Student: What is the target, and where does the binder sit?

Tutor: It is a UpxY family transcription antiterminator from unclassified Bacteroidales, possibly just one domain of it. The binder, a nanobody, sits on a surface of helices, loops and strands. The structures are models, and every statement about binding is a prediction drawn from the modeled interface, not a measurement.

Student: I number each chain sequentially, without an antibody scheme. The target is: MPLQLTDPSPEGLRWYALKVFYNRVVHVKALFEHEGIQTYVPVHTVEQLDTGRLVYVEKQLIPSLMFVRCEQKWLVDFKQRHNEDFMYYADPERKTPGPIRDEEMRSFILVTSAEAGRNVKYFGADAPEYHTGDRVRVIDGIYKGAEGYIKRIKKDRKLIVAVTGVAVVAVSYIHPEFLEKI

The starting nanobody, our first parent sequence, is: QVQLVESGGGLVQAGGSLRLSCAASGRTGILWVMGWFRQAPGKERESVAAINLITGVTHYADSVKGRFTISRDNSKNTVYLQMNSLKPEDTAVYYCAASTSPRLGLLESFVYWGQGTQVTVSS

Backbone model:
Amino acid sequence: MPLQLTDPSPEGLRWYALKVFYNRVVHVKALFEHEGIQTYVPVHTVEQLDTGRLVYVEKQLIPSLMFVRCEQKWLVDFKQRHNEDFMYYADPERKTPGPIRDEEMRSFILVTSAEAGRNVKYFGADAPEYHTGDRVRVIDGIYKGAEGYIKRIKKDRKLIVAVTGVAVVAVSYIHPEFLEKI
Amino acid sequence: QVQLVESGGGLVQAGGSLRLSCAASGRTGILWVMGWFRQAPGKERESVAAINLITGVTHYADSVKGRFTISRDNSKNTVYLQMNSLKPEDTAVYYCAASTSPRLGLLESFVYWGQGTQVTVSS
């Protein structure tokens, strides 16, 4: 019997980063999902006092940042129809939406979604220069499969995971035996 | 609007193997996690295994670790549960479920459910 050809991987789908205006992330996320587009919004759990009681709430890890997985041309057209709601992170040379490398996005999701981002710190303008650190892969534990850079920050070993030009995060409490140089 | 269809259930002797399949159709682009739950008569539905469709990370209940393997077809919206070394206590209706949340193992995050497939393990 002839072998049935496997379906090809979806072509042209890439991850893109968005800056959402006026903290409308919930609204914009719903717009994309209505169109069947996969979205990612990194969150973390924070302690908050509510009437003298300590409670835990989820808040965005990185203000105004979300990610979508779609075709580049579709995103350009969709942005024109919703230009008051968000902007995409552009390729610095081409002014089109800048596609995120799949491994960067995978590693970013792995570390930011684990345990509700509990061990993750976001960097803004003060992000460390991380490319000088050792490149590693996590081979065990809750971050298994993530790739990043090992860097000491204030004497602590951190796993640095970045989406180039978009976001840099540091992950604490990484066991050295869970790391493999690559 | 996602539909989940299970297959592969049946009767098997203790120590045997069975492979369950779950095909997702519809607006599958919003899915983050697919997994398997099971419910025996008179018991609460419990998580069995789950896989994050984006990262590939898996989770297993302690009672099935080392015996069950969840996997997915890279070219299709289908997940599989390979069940080896089956025991009578594995007898249950097995449900495929899907979530739009990236977190694994949270029953309440699963919003799409299949109709279930019976697995019966005889001694």

What happens with glutamine in place of Ile30, in the binder's CDR1?

Tutor: Computed binding is essentially unchanged. Isoleucine rests against target Glu33 and Gly36, whereas glutamine hydrogen-bonds to the Glu33 backbone. Binder Arg27 meanwhile loses its hydrogen bond to the backbone of target His34, so the changes may cancel. The parent sequence stays.

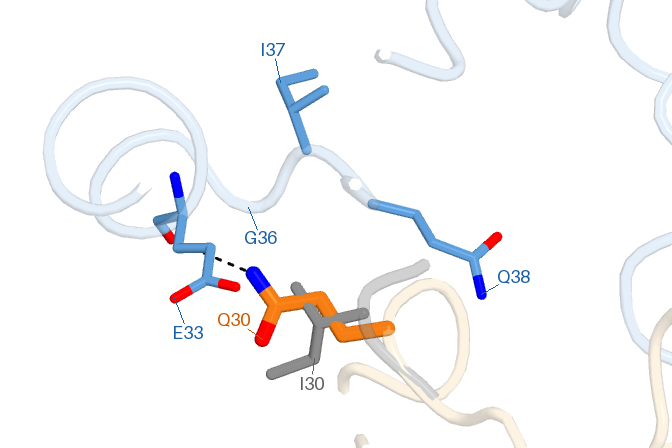
Glutamine (new, orange) in place of binder Ile30 (old, gray), with target Glu33, Gly36, Ile37 and Gln38 in blue. Throughout, dashed lines are the polar contacts of just the one model drawn; the text goes by what most predictions agree on, which may be fewer bonds.

Student: And glutamate in place of Ile30?

Tutor: That is a large predicted loss, so it is dropped. The model cannot place the binder reliably, leaving no new contacts to read. Glutamate resembles glutamine in size, which suggests that the trouble is negative charge beside target Glu33.

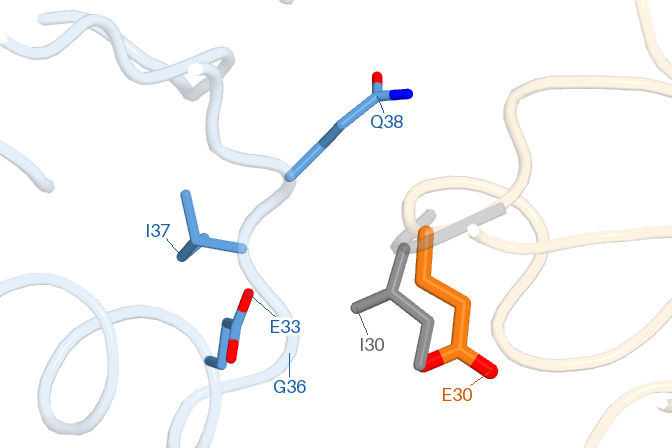
Glutamate in place of binder Ile30, with target Glu33, Gly36 and Gln38.

Student: What about aspartate in place of Ile30?

Tutor: It underperforms in silico, though less severely, and is also dropped. The pose is again uncertain, but a setback with both acids fits repulsion from target Glu33.

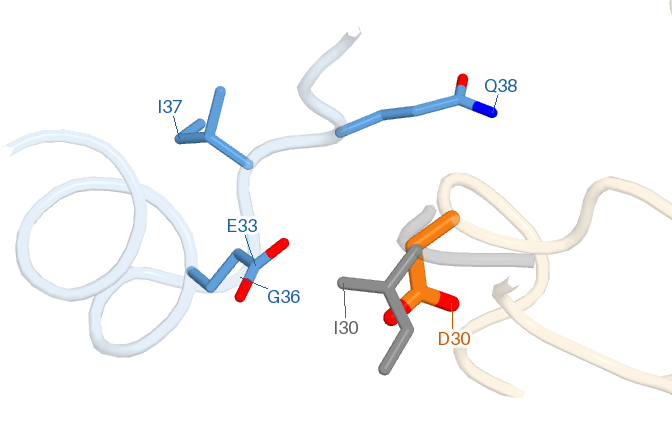
Aspartate in place of binder Ile30, with target Glu33, Gly36 and Gln38.

Student: And asparagine in place of Ile30?

Tutor: Predicted binding holds level, and isoleucine stays. Asparagine keeps the contact with target Glu33, though not with Gly36. Both amides are tolerated where their acids are not, so charge appears to matter more here than polarity.

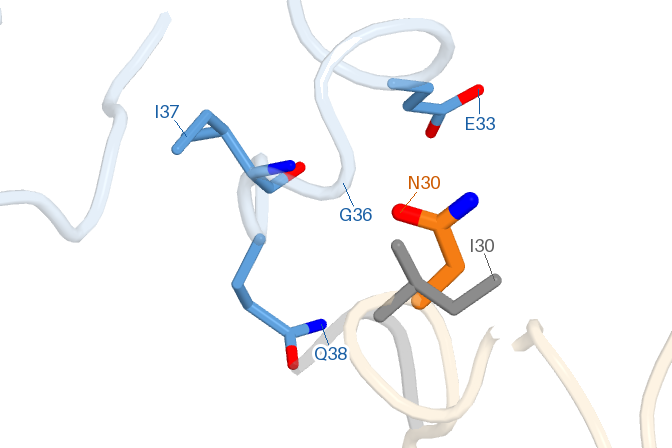
Asparagine in place of binder Ile30, with target Glu33, Gly36 and Gln38.

Student: In CDR2, how does methionine in place of Val57 fare?

Tutor: It is disfavored by the calculation, so valine remains. Valine only grazes target Leu110, and methionine gives no dependable pose. The longer side chain may not fit, but the contacts do not settle that.

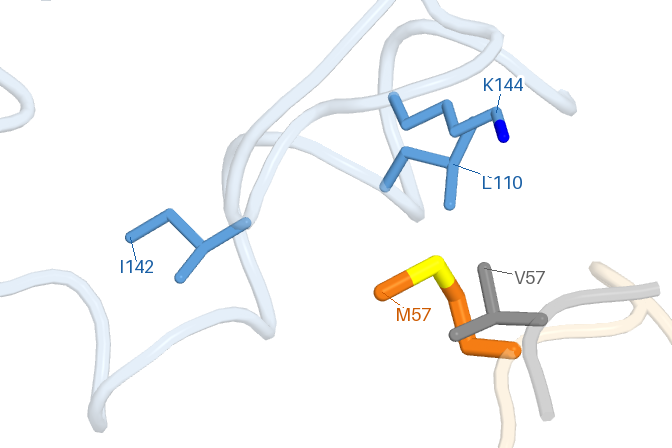
Methionine in place of binder Val57, with target Leu110, Ile142 and Lys144.

Student: What does histidine in place of Arg27 do in CDR1?

Tutor: It makes no real difference in silico and is not adopted. Arginine lies against target His34 and hydrogen-bonds to its backbone, while the shorter histidine merely brushes target Gly36. Those arginine contacts seem dispensable.

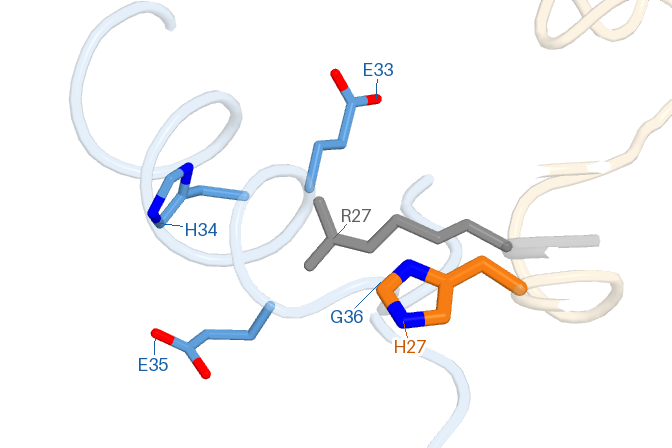
Histidine in place of binder Arg27, with target Glu33, His34, Glu35 and Gly36.

Student: How about proline in place of Ile54, in CDR2?

Tutor: Computed binding goes down sharply, and the parent sequence stands. Isoleucine leans on target Gln38; with proline, the binder's placement is unreliable. Proline restricts the backbone and offers little reach, so it may distort the loop or leave the surface uncovered.

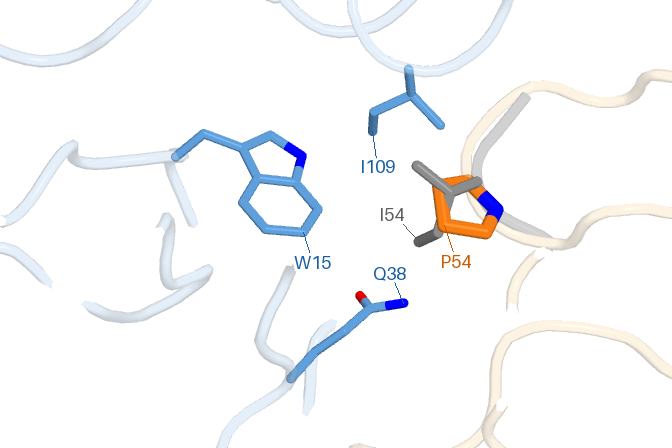
Proline in place of binder Ile54, with target Trp15, Gln38 and Ile109.

Student: And aspartate in place of Gly29, in CDR1?

Tutor: It is expected to reduce affinity greatly, so glycine stays. Glycine lightly touches target Gly36 and Gln38, and aspartate yields no trustworthy pose. Crowding is possible, as is repulsion, since this puts another acid near the stretch bearing target Glu33 and Glu35.

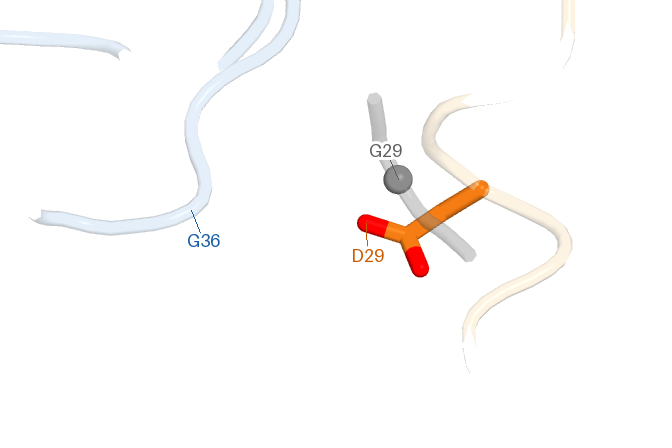
Aspartate in place of binder Gly29, with target Gly36.

Student: What about phenylalanine in place of Ile54?

Tutor: This round brings a predicted gain. Where isoleucine meets target Gln38, the ring settles against target Trp15 and the helix residues Asp102, Met105, Arg106 and Ile109. It probably buries a largely nonpolar patch that isoleucine and proline are too small to cover. Phe54 joins the parent sequence.

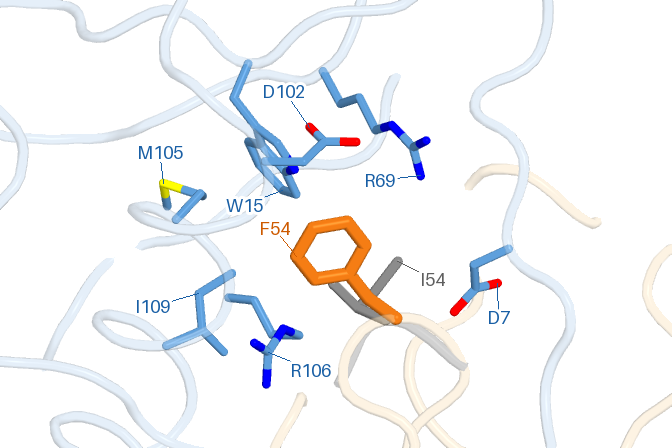
Phenylalanine in place of binder Ile54, with target Trp15, Arg69, Asp102, Met105, Arg106 and Ile109.

Student: How does tyrosine in place of Leu31 do, in CDR1?

Tutor: It underperforms the new parent sequence in silico and is discarded. Leucine's backbone hydrogen-bonds to target Gln38, but tyrosine makes only glancing contact there. Binder Arg27 also loses its bond to the backbone of target His34. Perhaps leucine's side chain helps hold the loop in position.

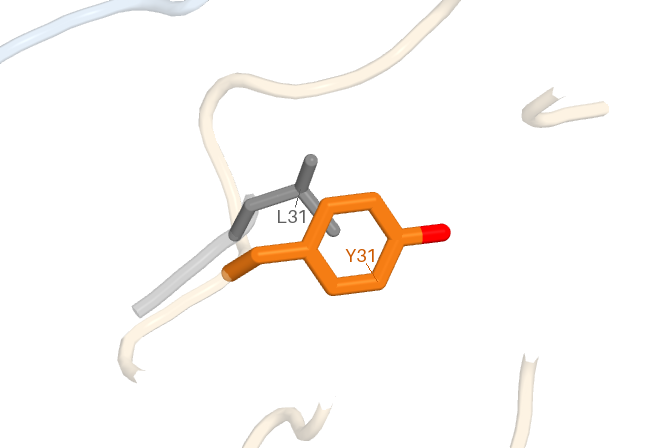
Tyrosine in place of binder Leu31, with no target residue close enough to draw.

Student: And asparagine in place of Leu31?

Tutor: Computed binding goes down, so leucine is retained. Asparagine makes no lasting target contact and the binder shifts, separating its Arg27 from target His34 and its Ile30 from target Gly36. A larger and a more polar replacement both disturb neighbors, which supports a loop-shaping role for leucine.

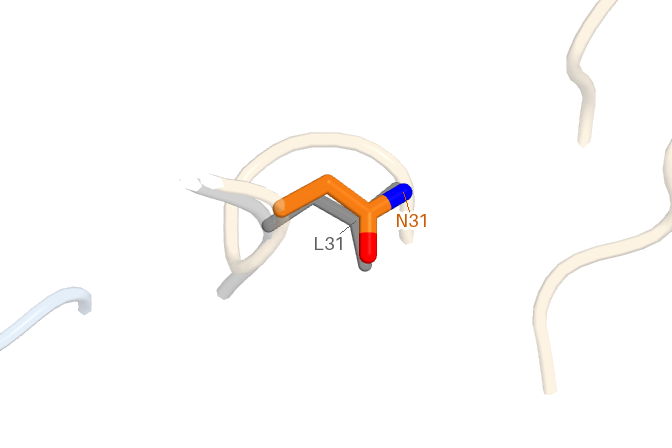
Asparagine in place of binder Leu31, with no target residue close enough to draw.

Student: What comes of phenylalanine in place of Trp32, also in CDR1?

Tutor: It is favored by the calculation and enters the parent sequence. Both rings contact target Trp15, Tyr40 and Ile109. Phenylalanine gives up tryptophan's contact with target Gln38 and its hydrogen bond to the Thr39 backbone, and binder Arg27 loses a bond to the backbone of target Glu33. Those losses cannot explain a gain; the smaller ring may simply fit better.

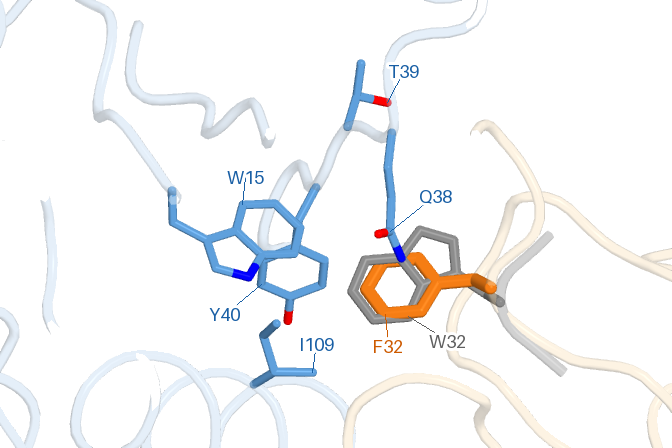
Phenylalanine in place of binder Trp32, with target Trp15, Gln38, Thr39, Tyr40 and Ile109.

Student: In CDR3, what about glutamate in place of Phe110?

Tutor: The result is a predicted loss, and phenylalanine stays. Neither residue touches the target consistently, yet the pose moves, bringing binder Thr55 against target Leu110. The effect looks indirect, perhaps because the ring supports the nanobody's own loop.

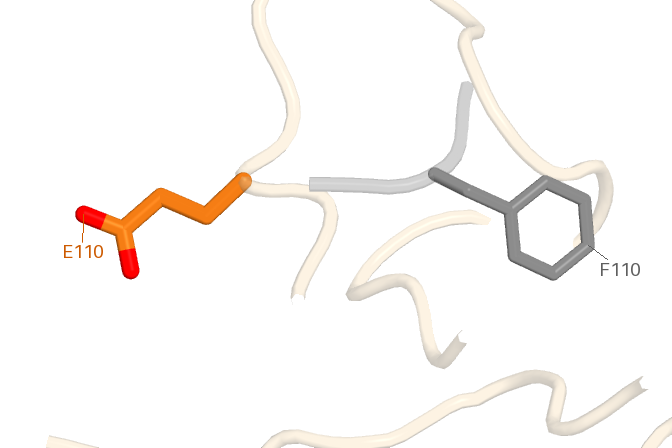
Glutamate in place of binder Phe110, with the old binder laid onto the new pose and no target residue close enough to draw.

Student: And glutamate in place of Thr55, in CDR2?

Tutor: The calculation strongly disfavors it, so threonine remains. Threonine sits against target Arg106 and Ile109. Glutamate keeps only the Arg106 contact, without forming a salt bridge, and binder Phe54 loses touch with target Met105. A long, charged side chain probably disrupts this nonpolar packing, despite the opposite charge nearby.

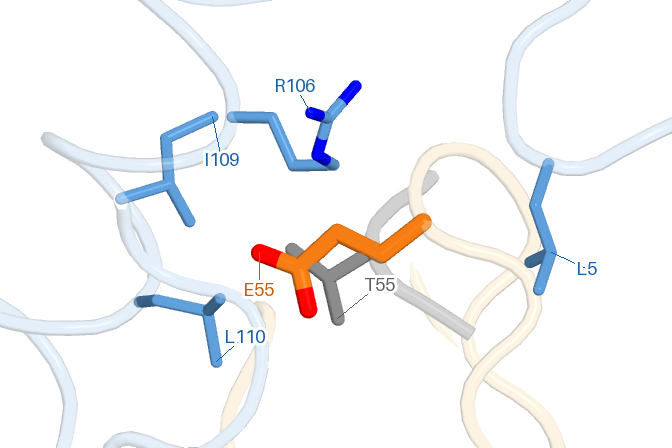
Glutamate in place of binder Thr55, with target Leu5, Arg106, Ile109 and Leu110.

Student: What does glutamine in place of Asn52 do in the same loop?

Tutor: It is expected to enhance affinity and is carried forward. Asparagine has no persistent target contact, while glutamine, one methylene longer, hydrogen-bonds to target Ser113. That extra reach seems to outweigh binder Phe32 losing contact with target Trp15.

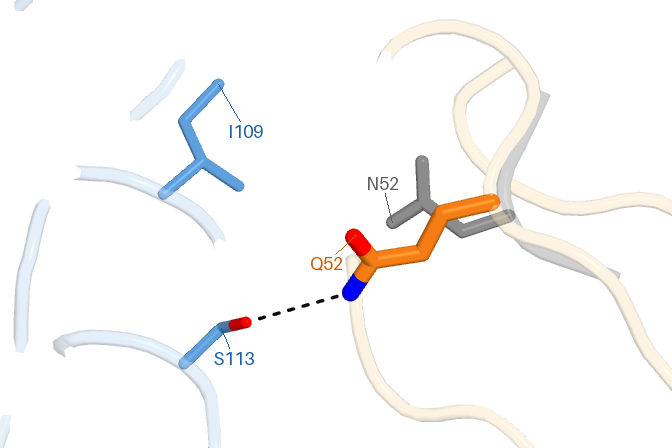
Glutamine in place of binder Asn52, with target Ile109 and Ser113.

Student: How about arginine in place of Gly105, in CDR3?

Tutor: Computed binding stays about where it is, and the substitution is not kept. Neither residue engages the target steadily, so the added charge apparently finds no partner.

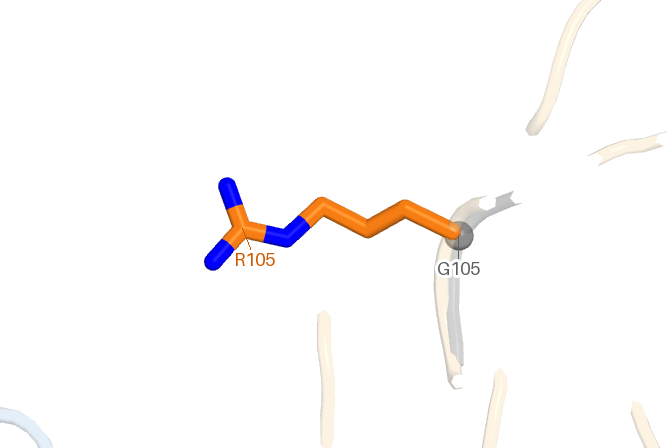
Arginine in place of binder Gly105, with no target residue close enough to draw.

Student: And serine in place of Gly29?

Tutor: The prediction is effectively a tie, leaving the parent sequence as it is. Serine trades glycine's faint contacts with target Gly36 and Gln38 for a hydrogen bond to the Gly36 backbone. A small neutral side chain is tolerated, so aspartate's penalty probably reflects its charge or greater size.

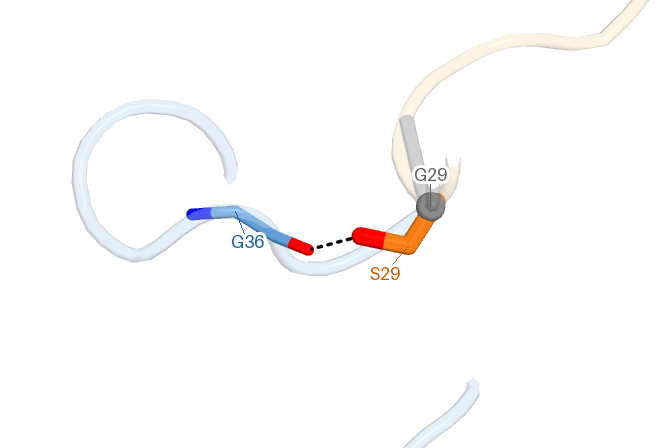
Serine in place of binder Gly29, with target Gly36.

Student: Which design is best overall?

Tutor: The one carrying Phe32, Gln52 and Phe54. It far outperforms the start in silico, and its interface is modeled with confidence. Its sequence is: QVQLVESGGGLVQAGGSLRLSCAASGRTGILFVMGWFRQAPGKERESVAAIQLFTGVTHYADSVKGRFTISRDNSKNTVYLQMNSLKPEDTAVYYCAASTSPRLGLLESFVYWGQGTQVTVSS

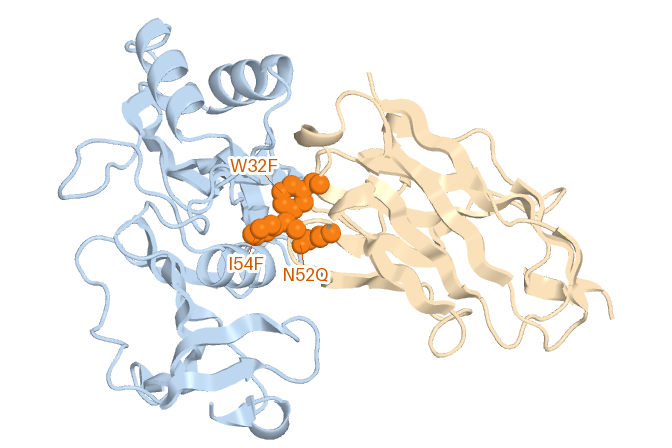
The final complex, with the target pale blue, the binder pale orange and the side chains that differ from the start as orange spheres.

Student: So what does this target want from a binder?

Tutor: The predictions favor phenylalanine rings on either side of target Ile109. In the final model, binder Phe54 also covers target Trp15, Arg69, Asp102, Met105 and Arg106, while binder Phe32 meets target Gln38 and Tyr40. Beside them, the models prefer compact, uncharged residues at binder positions 55 and 57, against the target helix, and an amide at 52 long enough to reach target Ser113.

Binder Pro102 rests on target Tyr40 and Ser113, and binder Arg103 forms a salt bridge with target Glu58, though no round tests either. Binder Leu31 and Phe110 seem worth keeping for indirect support, while positions 27, 29, 30 and 105 accept some changes without predicted benefit.

The calculations argue against proline at binder position 54, methionine at 57, and acidic side chains at 29, 30, 55 and 110, especially where CDR1 approaches target Glu33 or CDR2 lies against target Ile109.